# Tuning a nanobody against the I9 domain of SBT2.2

A tyrosine on an arginine-rich helix was the landmark of this site on the Inhibitor I9 domain of the subtilisin-like protease SBT2.2, from Arabidopsis thaliana. All structures and binding effects described here were computed, not measured.

Target sequence: VYIVTLRQASSLHLFQQEAEEVKRVRDQSKHGDTSKFTRPKLQPRNISRSRYWRSRRSAIAQAHDSLLRNALKGEKYIKLYSFHYLINGFAVFVSSQQAETLSRRREVANIVLDFSVRTA

Starting nanobody: QVQLVETGGGLVQPGGSLRLSCTASGFTVGFYFMNWVRQAPGKGLEWLSSILAFSDTTTYADSVKGRFTISRDNAKNTLYLQMNSLQPDDTAVYFCARAVIYNNELYFTYWGQGTQVTVSS

Here is the predicted structure of the unmutated complex.
Amino acid sequence: VYIVTLRQASSLHLFQQEAEEVKRVRDQSKHGDTSKFTRPKLQPRNISRSRYWRSRRSAIAQAHDSLLRNALKGEKYIKLYSFHYLINGFAVFVSSQQAETLSRRREVANIVLDFSVRTA
Amino acid sequence: QVQLVETGGGLVQPGGSLRLSCTASGFTVGFYFMNWVRQAPGKGLEWLSSILAFSDTTTYADSVKGRFTISRDNAKNTLYLQMNSLQPDDTAVYFCARAVIYNNELYFTYWGQGTQVTVSS
Repeated sequence: VYIVTLRQASSLHLFQQEAEEVKRVRDQSKHGDTSKFTRPKLQPRNISRSRYWRSRRSAIAQAHDSLLRNALKGEKYIKLYSFHYLINGFAVFVSSQQAETLSRRREVANIVLDFSVRTA
Repeated sequence: QVQLVETGGGLVQPGGSLRLSCTASGFTVGFYFMNWVRQAPGKGLEWLSSILAFSDTTTYADSVKGRFTISRDNAKNTLYLQMNSLQPDDTAVYFCARAVIYNNELYFTYWGQGTQVTVSS
């Protein structure tokens, strides 16, 4: 089993980044730097915080599936799990040659072999 | 560094159509909550439409439902607004914006420079 880590931020990193972005916008408002881009009162009836994060988690998982499909087109592999919270990555059963192919993709930051999944 | 650049604005007759584009750099539009917002002369900002990360889920303000369509092309990293049946009241500067939902409020954390749309005979 290989653990593939992507360059795109994890959910935890995105949450931290976005909290800082919101703080920046709030600070600009407090200090009388009322941007001409101050927020309208938006009432999206179907976009809650939980739906917002479920959508993003789904996007991360879909990017994993797309990466595998595009990099290993026509080849067999088994994706075991998509990680989204602490890391953005996935666990996959592939050959060492397929792992090499994945490692050349721009989206991939790191690939490591994890024997712990195989020995259970 | 995050950048958003709107294009496609211009002068159009009432009943006409325009497609606005917003090209993003420094991030992937498919992973973020993307929006269109406009500002008519002498008025405040008006939210128009949103599209969720990697989703066909879209929402629209009542004033534009049925006339405007938000979409994106992840390969081009570009957000679109197709505007049909334009009327003089649609005259405004149109912005794309990246947003965050935080404490059940929407925050627009990055903005483009805007593109002018004028609907006039």

Numbering runs sequentially along each chain, without an antibody scheme. At the start, the nanobody's CDRs gathered around that tyrosine, target Y52, and its neighbours. CDR3 also reached the helix carrying target E21, while the framework lay against target F37 and L42. Each step mutated the parent, the best nanobody so far.

## Step 1: F31T/A53P/I101L

F31 lay against target Q8, A59, I60 and A63, A53 made a backbone hydrogen bond to target S55, and I101 touched target I47, R49 and Y52. Predicted affinity was essentially unchanged, and the parent was kept. In a shifted pose, T31 lost contact while P53 and L101 met target Y52, so gains may have offset losses.

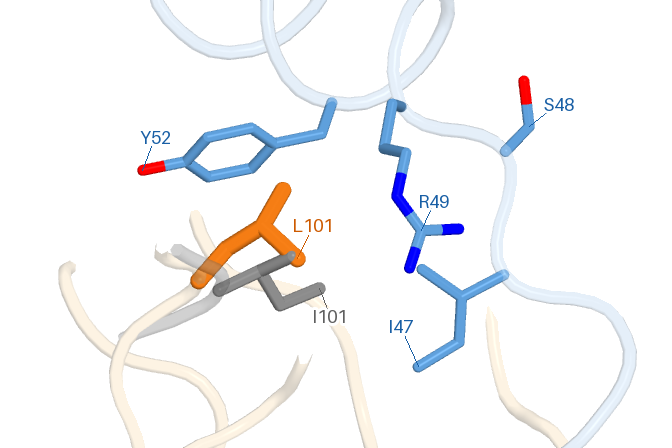
I101L beside target I47, R49 and Y52, with the old side chain gray, the new one orange and target residues blue. In every panel, a dashed line is a polar contact in that particular model; only those that persist from model to model count as bonds in the text.

## Step 2: F33Y/L52F/A99M/Y107Q

F33 rested on target I47 and Y52, and L52 on target I47, R51 and S55. A99 grazed target Y52, and Y107 held target V22 and R26. Computed binding went down sharply. No reliable pose emerged, so contacts could not identify the cause.

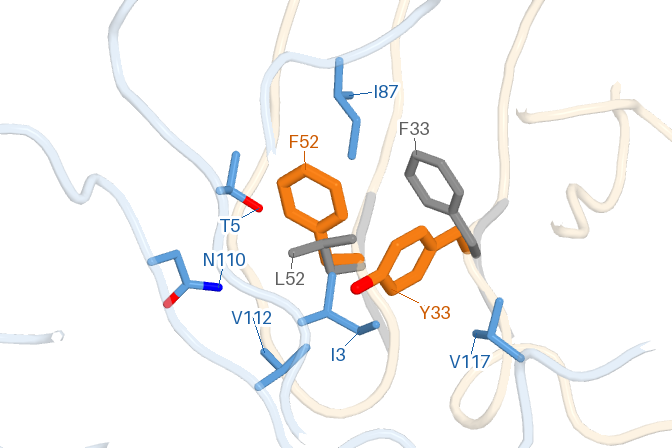
F33Y/L52F near target I3, T5, I87 and V112, with the old binder laid onto the new pose.

## Step 3: F33L/A53L/T59L/Y102I

F33 and T59 shared target I47, A53 bonded to target S55, and Y102 touched target V22. By the model, the variant was about as likely to bind as the parent, which stayed. L53 spread over target Y52, S55 and R56, and L59 added target P44, perhaps compensating for the smaller L33, which hardly reached its partners.

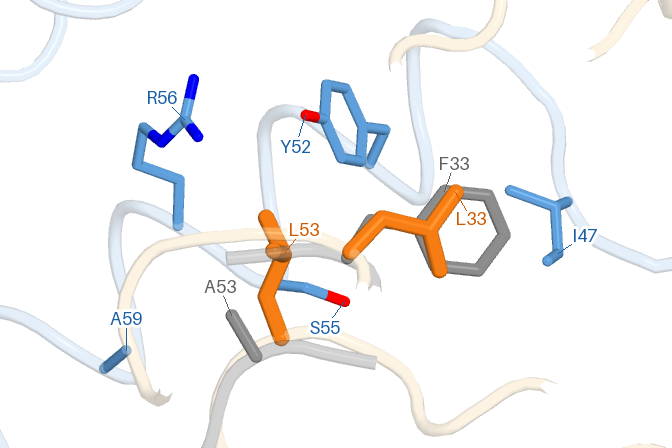
A53L/F33L with target I47, Y52, S55 and R56.

## Step 4: I101L/N104D

In CDR3, I101 sat among target I47, R49 and Y52, while N104 only brushed target R49. Predicted affinity decreased. L101 kept the same partners, and D104 leaned on target R49 without forming a salt bridge. The pose shifted and binder L52 lost target R51 and S55, a possible source of the penalty.

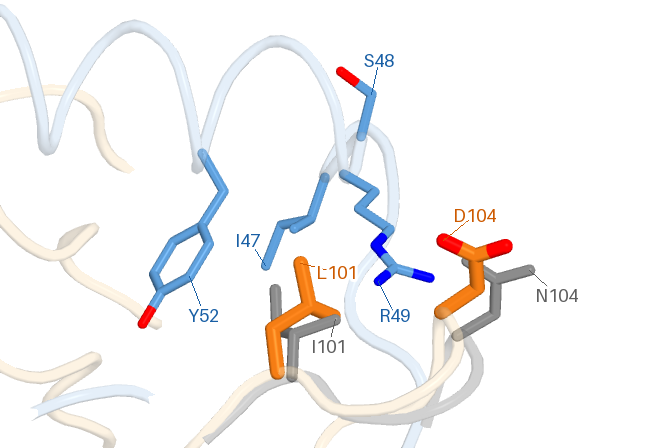
I101L/N104D with target I47, R49 and Y52.

## Step 5: Y32R/L52M/N104D

Y32 in CDR1 touched target L14, L52 in CDR2 spanned target I47, R51 and S55, and N104 skimmed target R49. The model made this variant less likely to bind. R32 formed salt bridges with target E18 and E21, M52 met target Y52, and D104 bonded to the backbone of target R49. These apparently did not repay lost hydrogen bonds to target S55 and R56.

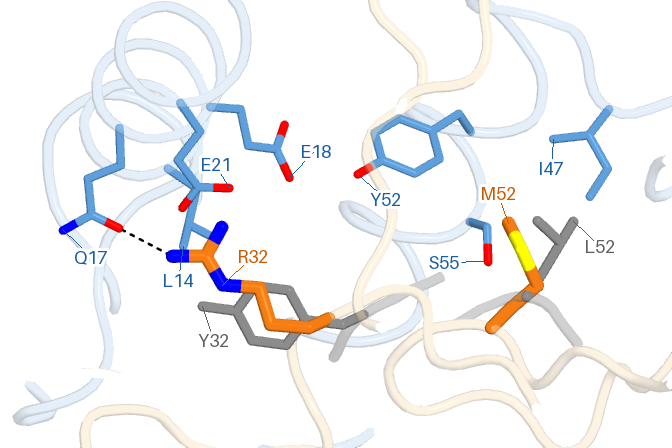
Y32R/L52M with target L14, E18, E21 and Y52.

## Step 6: Y32R/T57R

Y32 lay on target L14, and T57 hydrogen-bonded to target R51. Computed binding went down. R32 paired with target E18 but approached target R56, and R57 sat against target R51. Repulsion between like charges was a plausible cause.

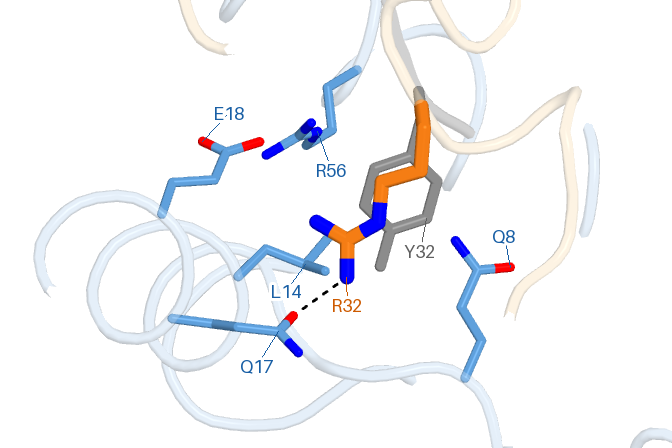
Y32R among target L14, Q17, E18 and R56.

## Step 7: F33W/L52M/I101L/N104D

F33 and I101 both contacted target I47 and Y52, L52 touched target I47, R51 and S55, and N104 grazed target R49. Predicted affinity increased, and this became the parent. W33, M52 and L101 all met target Y52, and D104 now formed a salt bridge with target R49.

Three of these mutations had appeared in losing combinations. The larger tryptophan may have helped them fit together, though it was never tested alone.

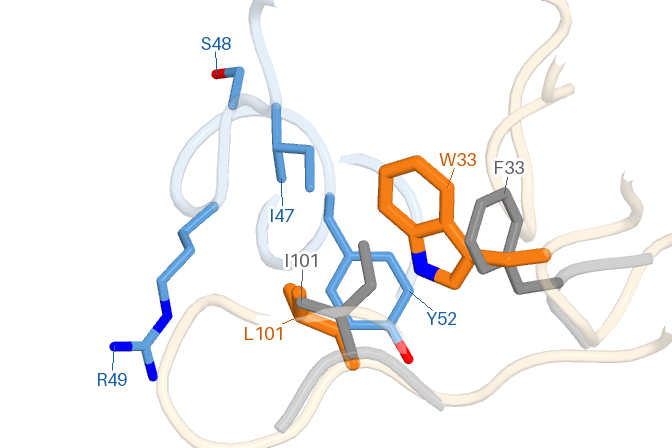
I101L/F33W with target I47, R49 and Y52.

## Step 8: F31T/F108Y

In the new parent, F31 only brushed target Q8, while F108 rested on target L42. Computed binding went up, and both mutations were carried forward. T31 made no lasting contact, whereas Y108 kept the packing and hydrogen-bonded to the backbone of target L42. The added hydroxyl was the likelier contributor, although the two changes were not separated.

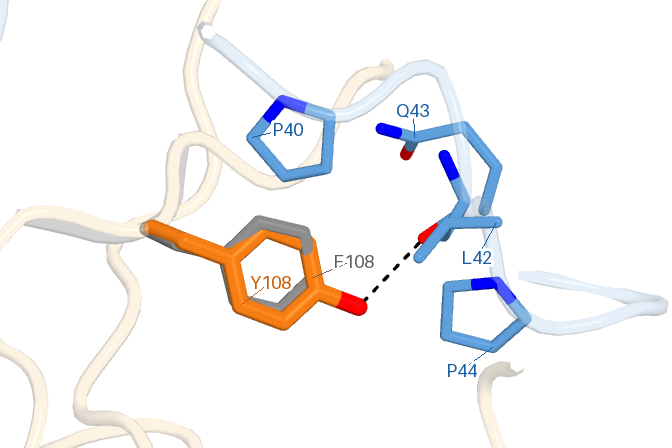
F108Y beside target P40, L42, Q43 and P44.

## Step 9: V29F/G30Y

Neither V29 nor G30, both in CDR1, had a stable partner. Predicted affinity held level, leaving the parent in place. F29 stayed free, while Y30 bonded to target Q8 and N88 and covered target A59, I60 and A63. The pose moved, however, and binder M52 and A53 left target Y52, possibly cancelling the gain.

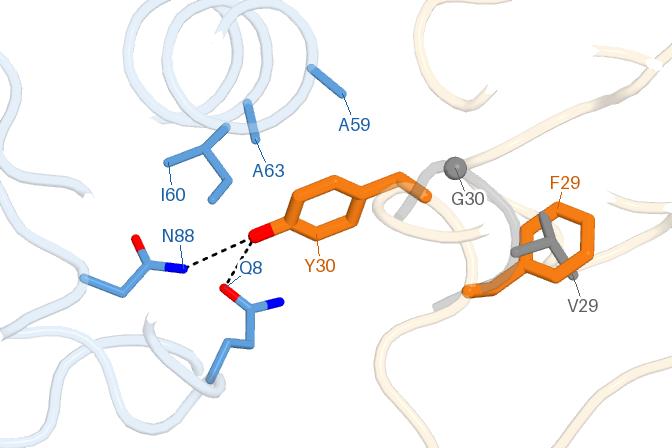
G30Y/V29F near target Q8, A59, I60, A63 and N88, with the old binder laid onto the new pose.

## Step 10: T57D/N103G

T57 touched and hydrogen-bonded to target R51, and N103 had no regular contact. Computed binding scarcely moved, so neither mutation was kept. D57 made a salt bridge with target R51, and G103 a backbone hydrogen bond to target R49. Packing lost at target Y52 and S55 may have balanced these.

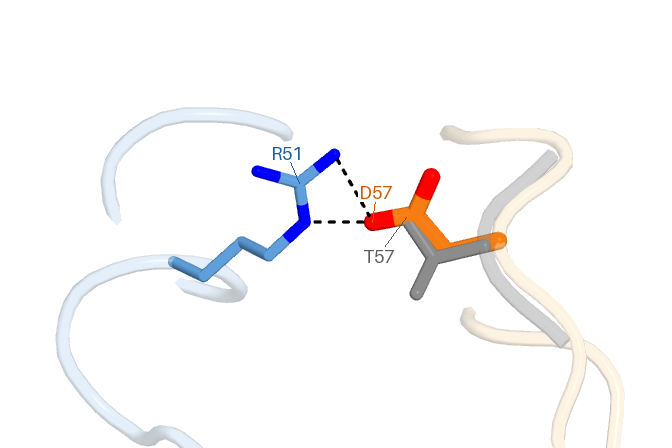
T57D beside target R51.

## Step 11: Y32H/S50Y/S55Y/D104E

Binder Y32, S50 and S55 lightly touched target E21, P44 and S55, respectively, while D104 paired with target R49. The variant was slightly less likely to bind, by the model. H32 made no stable contact, and both new tyrosines settled against the serines' former partners. The longer E104 moved to target N46 and I47, giving up the salt bridge, which may explain the small loss.

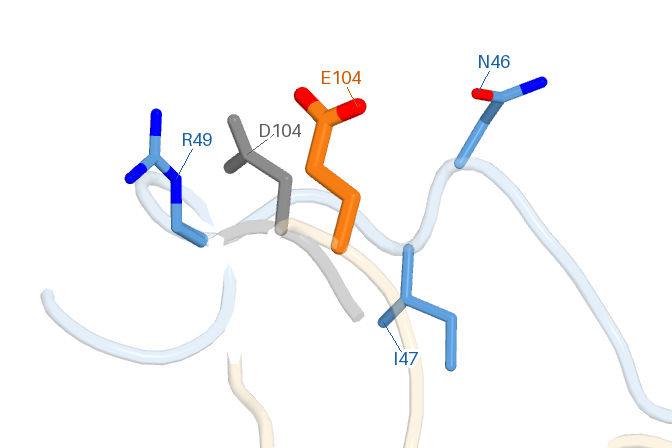
D104E with target N46, I47 and R49.

## Step 12: G30Y/Y32F/T57D

G30 had no partner, Y32 grazed target E21, and T57 bonded to target R51. Predicted affinity increased, making this the next parent. D57 formed its salt bridge with target R51, Y30 just reached target A59, and F32 had no persistent contact. The contacts explained the gain poorly, since G30Y and T57D had each appeared in a neutral step.

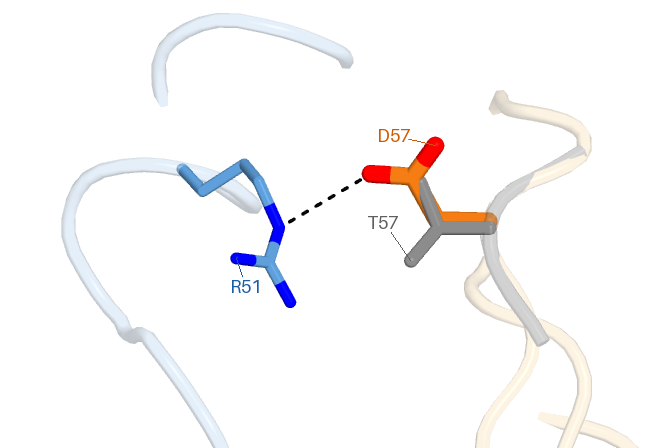
T57D with target R51.

## Step 13: F54Q/T59E/Y107I/T109I

F54 lay across target L14, Y52, R56 and A59, and T59 skimmed target P44 and R45. Y107 touched target V22 and T38 and bonded to target R26, while T109 held target R24 and V25. Computed binding fell steeply, and the model found no dependable pose. Removing two well-connected aromatic rings was a plausible cause, but no single mutation could be blamed.

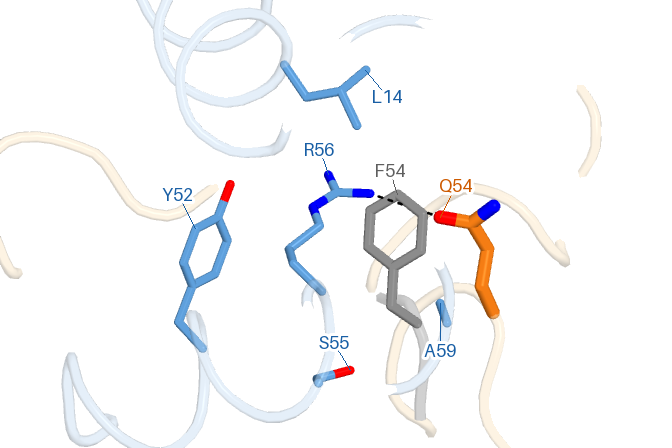
F54Q with target L14, Y52, R56 and A59.

## Step 14: T31Y/A53P/D104N/Y108F

T31 was free, A53 touched target Y52, D104 paired with target R49, and Y108 bonded to the backbone of target L42. Predicted affinity decreased. Y31 gained target Q8 and P53 stayed on target Y52. N104 could not form the salt bridge and F108 lost the hydrogen bond, which together probably outweighed the new contact.

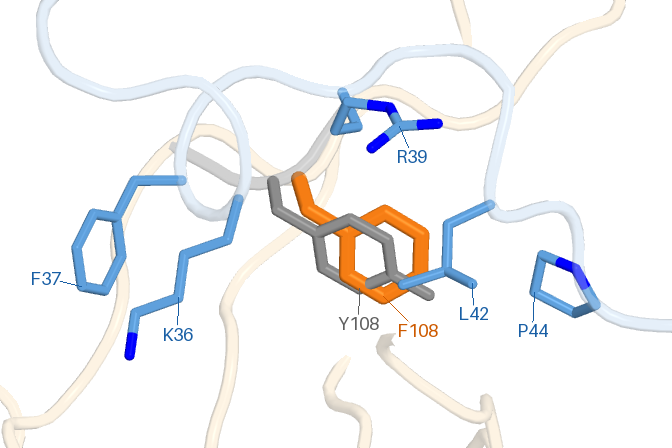
Y108F with target F37, L42 and P44.

## Step 15: A53P/Y108F

A53 rested on target Y52, and Y108 both touched and bonded to target L42. By the model, binding became less likely. P53 retained target Y52, while F108 contacted target K41, L42 and P44 and made a backbone hydrogen bond with target P40. With D104 unmutated, the loss again suggested a role for the hydroxyl, though a cost from proline remained possible.

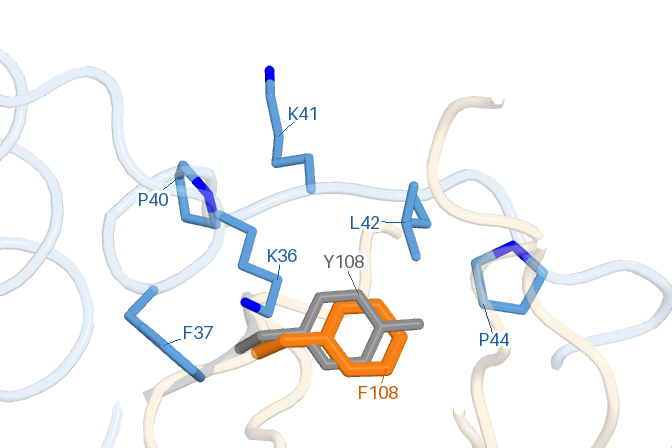
Y108F with target P40, K41, L42 and P44.

## The final design

The best design came from step 12 and carried G30Y/F31T/Y32F/F33W/L52M/T57D/I101L/N104D/F108Y. Its predicted affinity was far higher than the starting nanobody's, and its interface was modelled with moderate confidence.

Final sequence: QVQLVETGGGLVQPGGSLRLSCTASGFTVYTFWMNWVRQAPGKGLEWLSSIMAFSDDTTYADSVKGRFTISRDNAKNTLYLQMNSLQPDDTAVYFCARAVLYNDELYYTYWGQGTQVTVSS

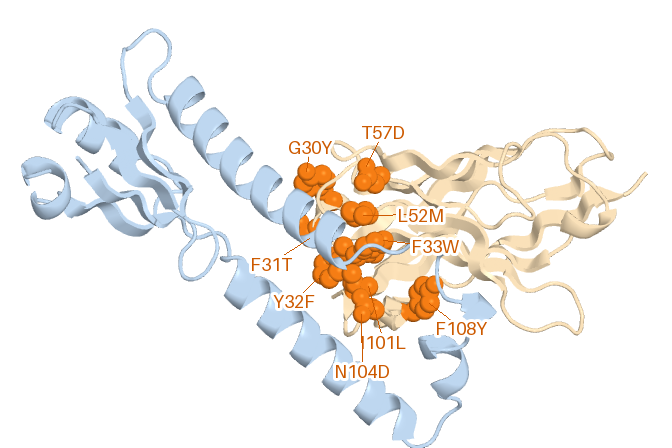
The final complex, with the target pale blue, the binder pale orange and side chains that differ from the start as orange spheres.

## What this target wants from a binder

The predictions favored aromatic and aliphatic side chains around target Y52, supplied by binder W33, M52, A53, F54 and L101. Beside this cluster, they favored aspartates at binder positions 57 and 104, facing target R51 and R49, although each gained only in particular combinations.

In CDR3, the preferred designs had tyrosines that both packed and hydrogen-bonded: Y107 at target V22 and R26, and Y108 at target L42. Binder R98 paired with target E21, and framework L45 and W47 covered target L42, but these positions were never varied.

The predictions disfavored combinations that put arginine at binder positions 32 or 57, replaced D104, or removed the hydroxyl of Y108. Both of the largest drops involved replacing binder Y107, alongside other changes. Extra contacts at the rim brought no predicted gain when packing on target Y52 was given up in exchange.